# Minibinder replacements against a ferritin-like diiron protein

The target is the ferritin-like diiron domain-containing protein from Nitrososphaeraceae.

Target sequence: MGKTEKKILGKNAQVIIETLKKAYSDEMRIFHYFWYVGINMEGIGLVTYAQALKTQATGELMHAELLANRISELGGKAPSNPSEWERLSTIGPLDPVKHLTLRSALERATKFEGKAVENYNALAKKALELGDYVTYNLATTILADEVKDEQHTEDILMSLEVR

Starting binder sequence: GKTEDDYLDDLEDVIRRFASGKIRSKRAIREFDLVAGNLKNFLKDDEGLSNREGWYIFFQILDFFEDFKDGKISADEAIDLIRDLVRNR

Folding the sequences together gives this model.
Amino acid sequence: MGKTEKKILGKNAQVIIETLKKAYSDEMRIFHYFWYVGINMEGIGLVTYAQALKTQATGELMHAELLANRISELGGKAPSNPSEWERLSTIGPLDPVKHLTLRSALERATKFEGKAVENYNALAKKALELGDYVTYNLATTILADEVKDEQHTEDILMSLEVR
Amino acid sequence: GKTEDDYLDDLEDVIRRFASGKIRSKRAIREFDLVAGNLKNFLKDDEGLSNREGWYIFFQILDFFEDFKDGKISADEAIDLIRDLVRNR
């Protein structure tokens, strides 16, 4: 962490690091879940929806990278161990969906994205309160992506429901 | 490049090849999915449909194909329904 940023943030850097580690852990688990669903979904629509899920999974991995870079800038280190991701994560167990279907995948994705929207909104609030404008900007950037992703997933689910 | 009618012709081709026994159910499902998904992307990217409208048309096309595959409607009926859905969107 640079000398000036350390002086400005002080002890607040560690509080921010701990919050970022939870967001990073959520992103890595959600990335893996969307990738897993994309290779295991059954039925018609598998190719087309799998492409959409792979694109979204890449976006979650990009979010994880941005978070890991910010943690490093603050003098921390992103958790490297998948067991740490599960421990730090704000989302519950990611049990495999039995009879993985388009509908069940969409319903689970909607819940993950709603949680992400809540968490990034809260991270933005915390970063602003603590005077970390770099993390505030990062949080609002990722929040915009998550809001868009939630809307896209809800659009798919609603299109499936009303057809 | 491909036009809307080119995608519709490709969907018809999959239906007719399955109906005549030239391809089996697993291959027909995969080919139909691919073409229907590409049509969805074409309608969004080239014709300005929203994400919701594109997915709605995609799922409706899949429902017509499933009804045909399950014997609820004929190949000709499915093709007509698909063409009407896309052209009258």
């Amino acid at each position: 962490m640079g000398k000036t940023e350390k002086k400005i943030l002080g002890k607040n850097a560690q509080v921010i690091i701990e919050t970022l580690k939870k967001a990073y852990s959520d992103e890595m688990r959600i990335f893996h879940y969307f990738w897993y669903v994309g290779i295991n979904m059954e039925g018609i629509g598998l190719v087309t929806y799998a492409q959409a899920l792979k694109t979204q999974a890449t976006g979650e991995l990009m979010h994880a990278e941005l978070l890991a870079n910010r943690i490093s800038e603050l003098g921390g280190k992103a958790p490297s161990n998948p067991s740490e991701w599960e421990r730090l994560s704000t989302i519950g167990p990611l049990d495999p969906v039995k009879h993985l279907t388009l509908r069940s995948a969409l319903e689970r994705a909607t819940k993950f994205e709603g949680k992400a929207v809540e968490n990034y909104n809260a991270l933005a609030k915390k970063a602003l309160e603590l005077g970390d404008y770099v993390t505030y900007n990062l949080a609002t950037t990722i929040l915009a992506d998550e809001v868009k992703d939630e809307q896209h997933t809800e659009d798919i689910l609603m299109s499936l429901e009303v057809r | 490049g491909k036009t809307e009618d080119d995608y519709l012709d490709d969907l018809e081709d999959v239906i007719r090849r399955f109906a005549s026994g030239k391809i089996r159910s697993k291959r027909a499902i995969r080919e139909f999915d691919l073409v229907a998904g590409n049509l969805k992307n074409f309608l969004k990217d080239d014709e300005g449909l929203s994400n919701r409208e594109g997915w709605y048309i995609f799922f409706q096309i899949l429902d017509f194909f499933e009804d045909f595959k399950d014997g609820k409607i004929s190949a000709d009926e499915a093709i007509d329904l698909i063409r009407d859905l896309v052209r009258n969107r």

All structures and binding effects described here are computed predictions, and none has been measured.

## R30Y and N51Y

The mutant carrying R30Y and N51Y scores above the starting binder. On binder helix 2, R30 only grazes target V47, whereas Y30 rests against it. On helix 3, Y51 turns the faint contacts of N51 into packing against target H152, D155 and I156. The aromatic rings probably cover these surfaces better, though this mutant cannot separate their contributions. It becomes the baseline.

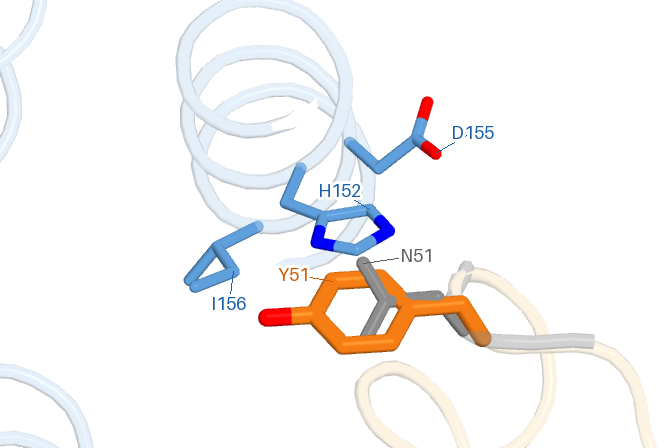
Binder N51Y beside target H152, D155 and I156, with the old side chain gray, the new one orange and target residues blue. In every panel, a dashed line is a polar contact in that particular model; the text counts only contacts that most of the models share.

## I29A, K44I, L49V and F59N

Together, I29A, K44I, L49V and F59N are predicted to stabilize the complex. On helix 3, F59 lies against target L102, I156, S159, L160 and R163, while the smaller N59 hydrogen-bonds to target Y49 and S159. Binder W55 now reaches target A52, and binder F58 reaches target Y49, so removing the ring may let the helix settle differently.

A29 gives up contact with target I44, and binder D33 loses its hold on target G45 and L46. Binder positions 44 and 49 make no lasting contact before or after. All four replacements enter the baseline.

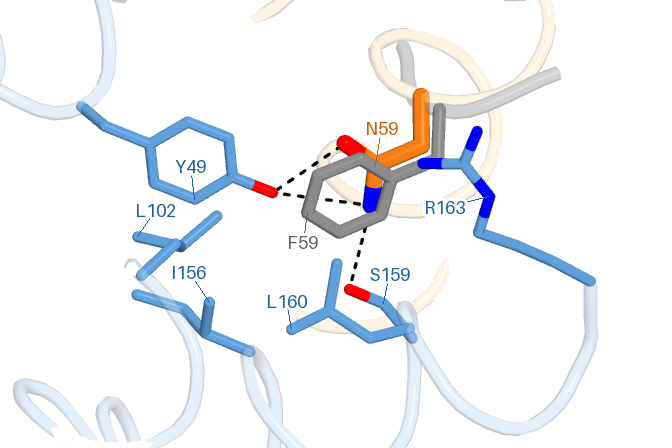
Binder F59N with target Y49, L102, I156, S159, L160 and R163.

## D33Y, G37S and Q60W

With D33Y, G37S and Q60W, the mutant scores far below the baseline, and the model cannot place it reliably. In the baseline, D33 on helix 2 hydrogen-bonds to the backbone of target V47 and T48. These lie in the first turn of a helix, where exposed amide groups suit a carboxylate, and tyrosine is probably a poor substitute. Binder G37 and Q60 only skim target T48 and R163, respectively, though extra bulk there could also matter.

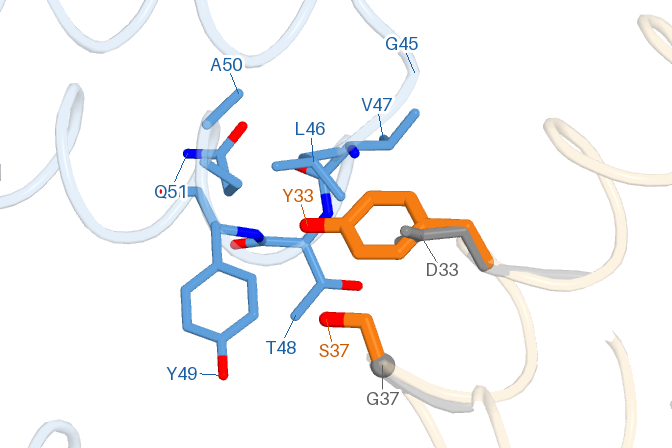
Binder D33Y and G37S, overlaid on the baseline pose, with target G45 through Q51.

## D33Q, W55Y and D63E

The combination D33Q, W55Y and D63E is much less likely to bind, by the model, and has no dependable bound arrangement. Glutamine can hydrogen-bond but lacks the charge of D33. On helix 3, tyrosine offers less surface than W55, which spans target T48, Y49, A52 and I156. Either loss could be responsible, while D63 has no persistent partner in this baseline.

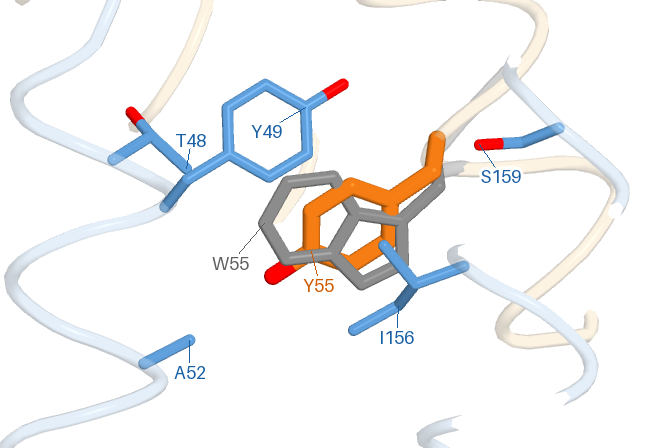
Binder W55Y with target T48, Y49, A52, I156 and S159.

## S20A and Q60R

The S20A and Q60R mutant scores about level with the baseline. Position 20 on helix 1 stays out of the interface, and position 60 on helix 3 trades a glancing contact with target R163 for one with target S159. Neither appears to contribute much, and neither replacement is kept.

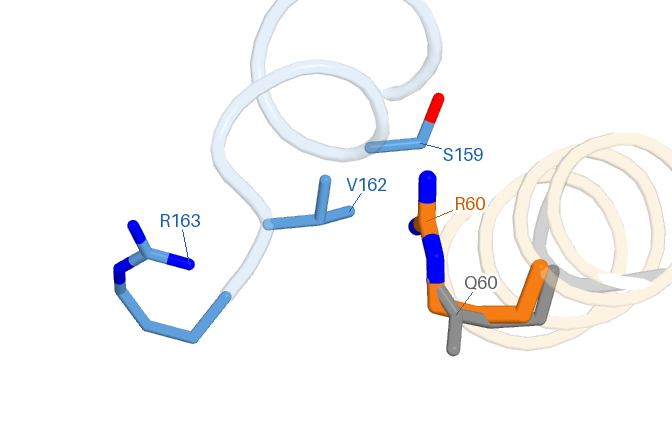
Binder Q60R near target S159, V162 and R163.

## F18L, Y51N and N59F

Introducing F18L, Y51N and N59F is predicted to destabilize the complex. F59 recovers its broad, largely hydrophobic contacts at the expense of the hydrogen bonds to target Y49 and S159, and binder F58 leaves target Y49. N51 gains a hydrogen bond to target D155 but no longer reaches target I156. Position 18 on helix 1 is outside the interface, so the two reversions are the likelier causes.

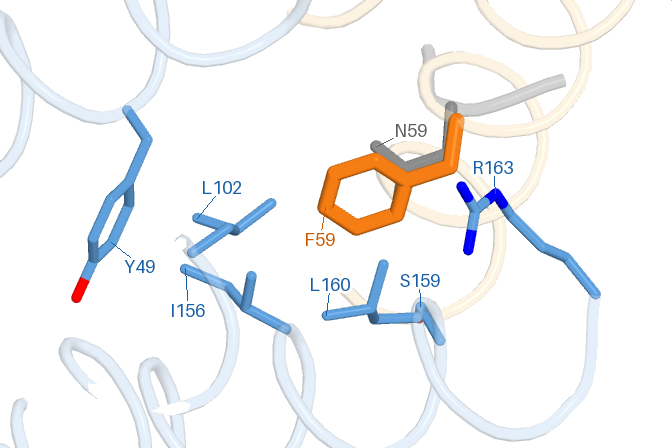
Binder N59F with target Y49, L102, I156, S159, L160 and R163.

## F18L, S20A and N59G

F18L, S20A and N59G leave predicted stability essentially unchanged. The helix 1 replacements do not engage the target. G59 gives up the hydrogen bonds to target Y49 and S159 and only brushes Y49 and R163, which suggests that those bonds are dispensable. Any benefit of F59N may therefore come from shedding bulk. The baseline keeps N59.

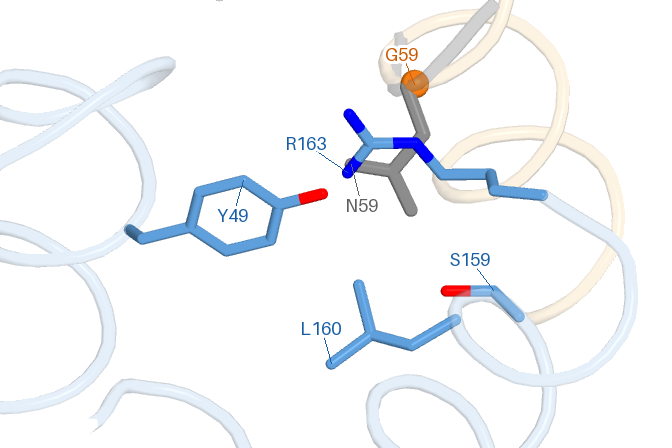
Binder N59G with target Y49, S159, L160 and R163.

## D33L, Y51I, R52Y and N59H

By the model, D33L, Y51I, R52Y and N59H make binding far less likely, and no trustworthy placement emerges. Leucine is close to aspartate in size, but its side chain cannot hydrogen-bond to the target backbone. On helix 3, R52Y removes the charge behind a salt bridge to target D155, and Y51I removes the ring lying on target H152 and I156. With position 59 also altered, no single replacement can be blamed.

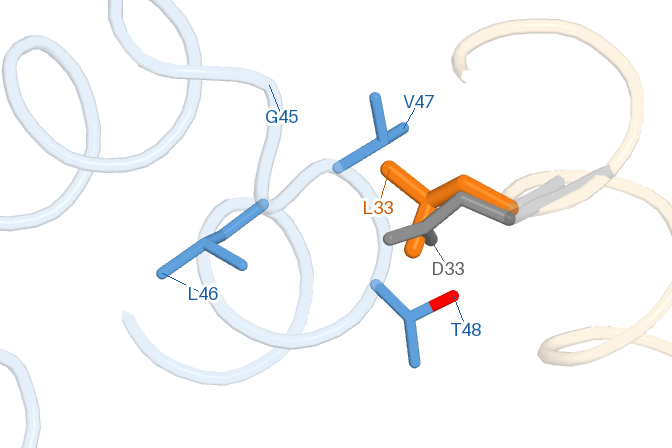
Binder D33L, superimposed on the baseline pose, with target G45, L46, V47 and T48.

## D33I and N59Q

Pairing D33I with N59Q is predicted to destabilize the complex severely, leaving the binder's position uncertain. Isoleucine offers nothing polar to the backbone of target V47 and T48. Glutamine retains an amide at a position that tolerates even glycine, so the loss of D33 is the more plausible cause.

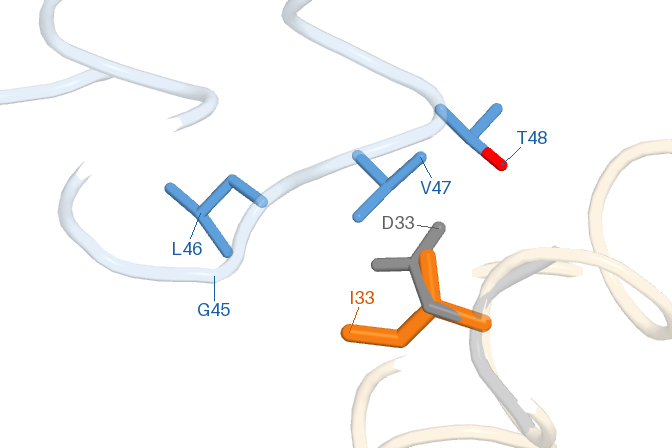
Binder D33I, placed on the baseline pose, with target G45, L46, V47 and T48.

## K40Q and Y51N

The mutant with K40Q and Y51N scores far below the baseline. Position 40 on helix 2 stays in marginal contact with target T48. N51 still meets target H152 but loses I156. New hydrogen bonds from binder W55 to target H152 and from binder N59 to target R163 do not compensate, which points to the value of the tyrosine's packing.

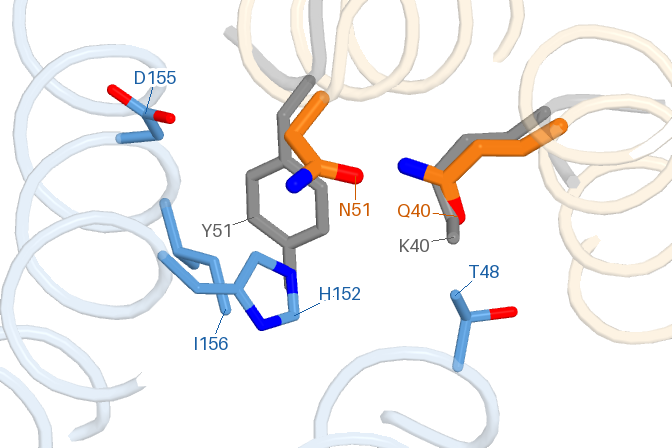
Binder Y51N and K40Q with target T48, H152, D155 and I156.

## Y30R, Y51N and F58Y

Combining Y30R, Y51N and F58Y is predicted to destabilize the complex strongly. R30 only grazes target E42 and V47, while Y58 preserves the packing against target T48 and Y49. N51 hydrogen-bonds to target D155 and the H152 backbone, yet again misses I156. Added polar contacts seem a poor exchange for the aromatic packing at binder positions 30 and 51.

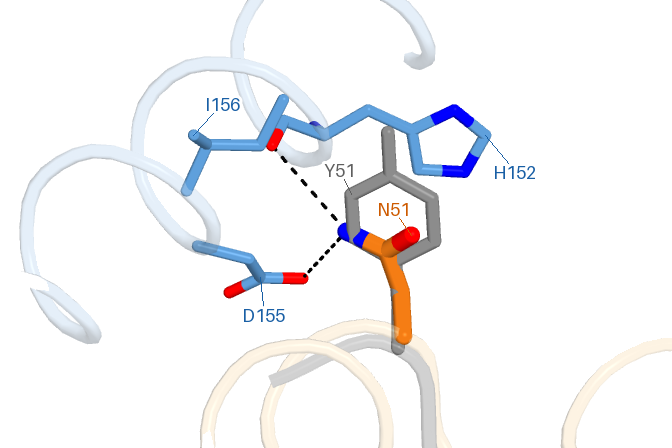
Binder Y51N beside target H152, D155 and I156.

## L34V and Q60R

With L34V and Q60R, the model finds binding about as likely as before. Leucine and valine at position 34 on helix 2 both touch target V47 lightly, and R60 loses the faint contact of Q60 with target R163. Both replacements appear peripheral, and the baseline stands.

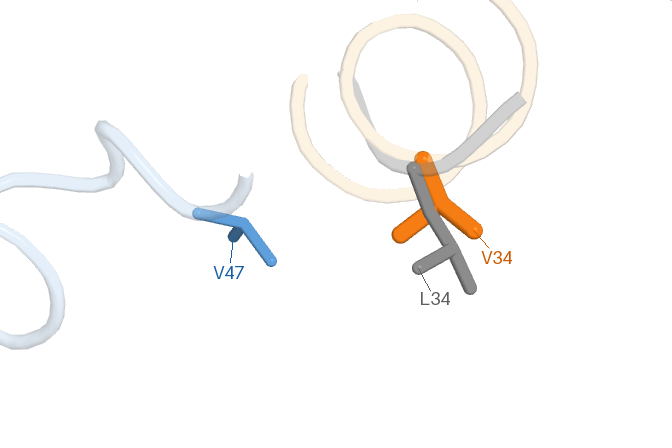
Binder L34V next to target V47.

## D6E, K40M and E66L

The mutant bearing D6E, K40M and E66L scores above the baseline. E6 on helix 1 makes no lasting contact, and M40 skims target T48 much as lysine does. On helix 3, L66 comes just within reach of target I44 and R163, whereas E66 has no steady partner.

Elsewhere, binder A29 now meets target I44, and binder D33 regains contact with target G45 and a hydrogen bond to the L46 backbone. A closer fit around this target loop may explain the gain, but its source is not isolated. All three replacements are carried forward.

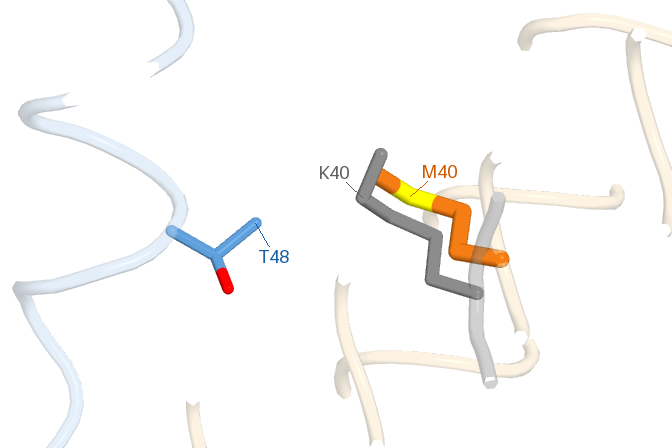
Binder K40M next to target T48.

## Q60N and L62K

Q60N and L62K are predicted to destabilize the complex substantially. Position 60 remains at the fringe. On helix 3, L62 lies against target G45 and R163, whereas K62 keeps only G45, and binder N59 also loses R163. Placing a positive charge near that arginine is plausibly unfavorable. New packing of binder F65 and L66 against target I44 does not offset the loss.

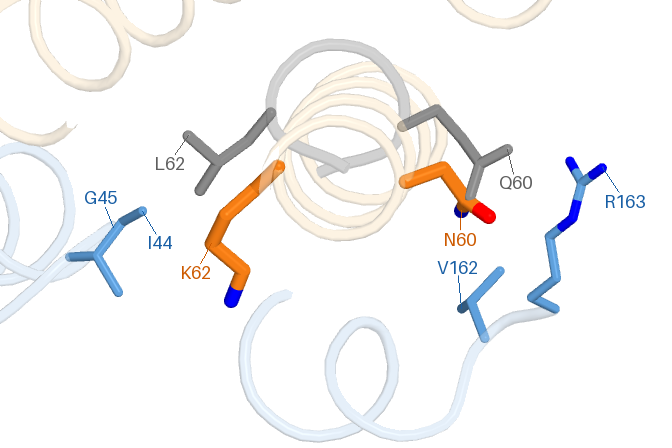
Binder L62K and Q60N with target I44, G45, V162 and R163.

## A29V, Y51H, N59G and D70N

The A29V, Y51H, N59G and D70N mutant is less likely to bind, by the model. V29 retains contact with target I44, and position 70 stays off the interface. H51 touches target H152 and hydrogen-bonds to D155 but, like asparagine, misses I156. G59 loses its predecessor's hydrogen bonds, and target R163 loses both its packing with binder L62 and its salt bridge to binder D63. The losses at either I156 or R163 could account for the decline.

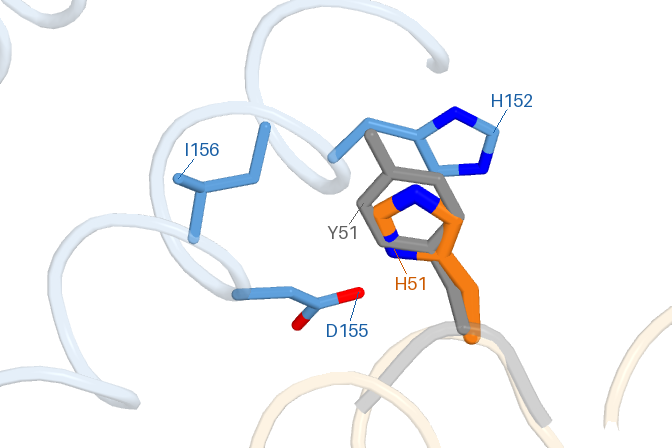
Binder Y51H beside target H152, D155 and I156.

## G37Q, R52N and L62E

With G37Q, R52N and L62E, the mutant scores far below the baseline and yields no reliable complex. Q37 adds bulk on helix 2 near target T48, N52 cannot form the salt bridge to target D155, and E62 puts a charge where leucine meets target G45 and R163. Each is a possible cause, judging only from the baseline structure.

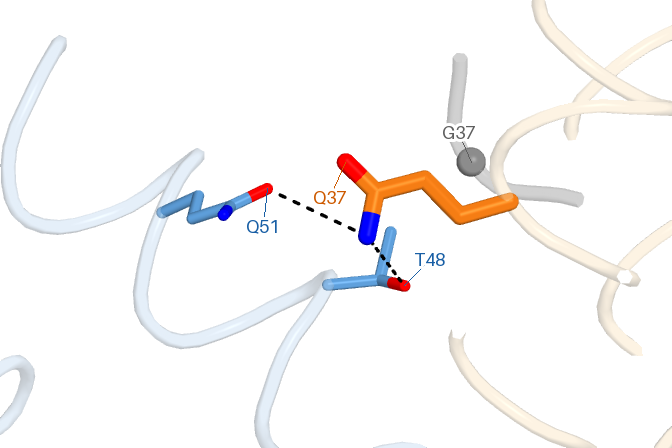
Binder G37Q near target T48 and Q51.

## D33E and K69L

The replacements D33E and K69L are predicted to destabilize the complex markedly. E33 still hydrogen-bonds to the target backbone from G45 through T48, but the bond from its own backbone to T48 disappears. Binder Y30 and L34 also lose their packing against target V47, so the longer side chain may hold helix 2 farther away. On helix 3, L69 gives up only a slight contact with target I44.

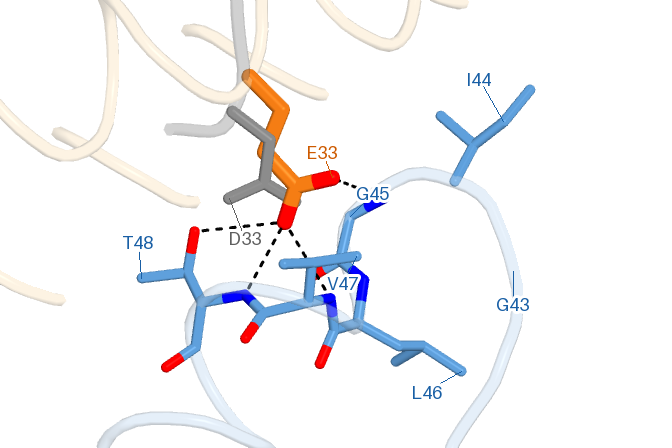
Binder D33E with target G43 through T48.

## N41Y, E47L and S50P

With N41Y, E47L and S50P, the mutant is more likely to bind, by the model. Y41 on helix 2 lightly touches target T48 and A52, where N41 has no lasting contact. Binder positions 47, on the same helix, and 50, in the following loop, remain outside the interface. Proline may stiffen that loop, but the contacts do not clearly explain the gain. All three replacements are kept.

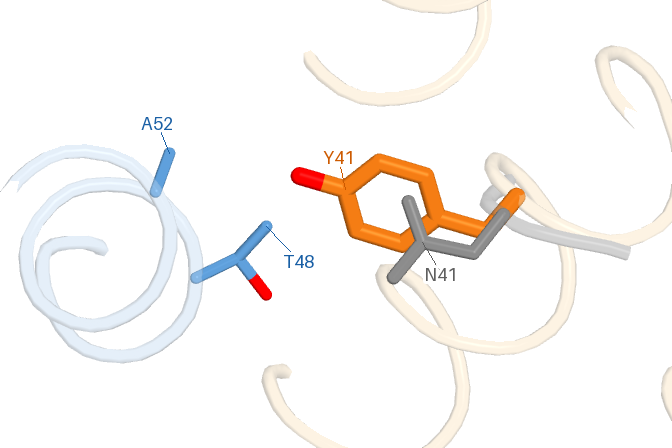
Binder N41Y near target T48 and A52.

## The resulting binder

This last mutant is the best overall and scores far above the starting binder, with a confidently predicted interface. It carries D6E, I29A, R30Y, K40M, N41Y, K44I, E47L, L49V, S50P, N51Y, F59N and E66L.

Final binder sequence: GKTEDEYLDDLEDVIRRFASGKIRSKRAAYEFDLVAGNLMYFLIDDLGVPYREGWYIFNQILDFFLDFKDGKISADEAIDLIRDLVRNR

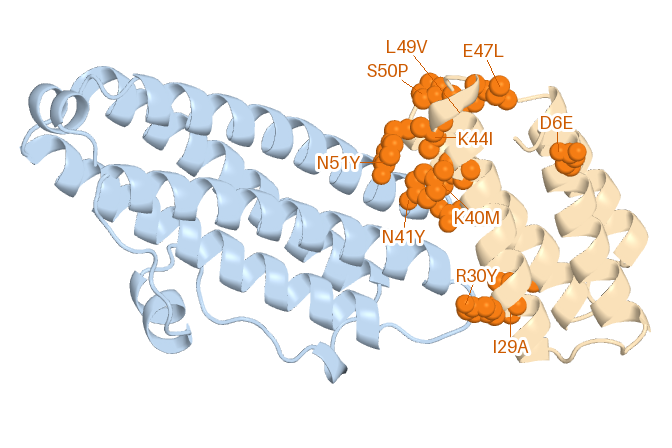
The final complex, with the target pale blue, the binder pale orange and side chains that differ from the start as orange spheres.

## What the predictions favor

On binder helix 2, the predictions favor aspartate at position 33, hydrogen-bonded to the backbone of target L46, V47 and T48. Every mutant that replaces it fares far worse, even with glutamate, although each also carries other replacements. Around it, binder Y30 and L34 cover target V47, and a small alanine at 29 suffices against target I44.

On helix 3, they favor tyrosine at 51, reaching target I156 as well as H152. The best designs also retain R52 for its salt bridge to target D155, aromatic W55 and F58 over target T48 and Y49, and nonpolar L62 against target G45. Position 59 needs no large hydrophobic group and accommodates asparagine well.

The predictions argue against changing the length or charge of binder D33, trading Y51 for a smaller polar residue, removing the positive charge at 52, or introducing a charge at 62.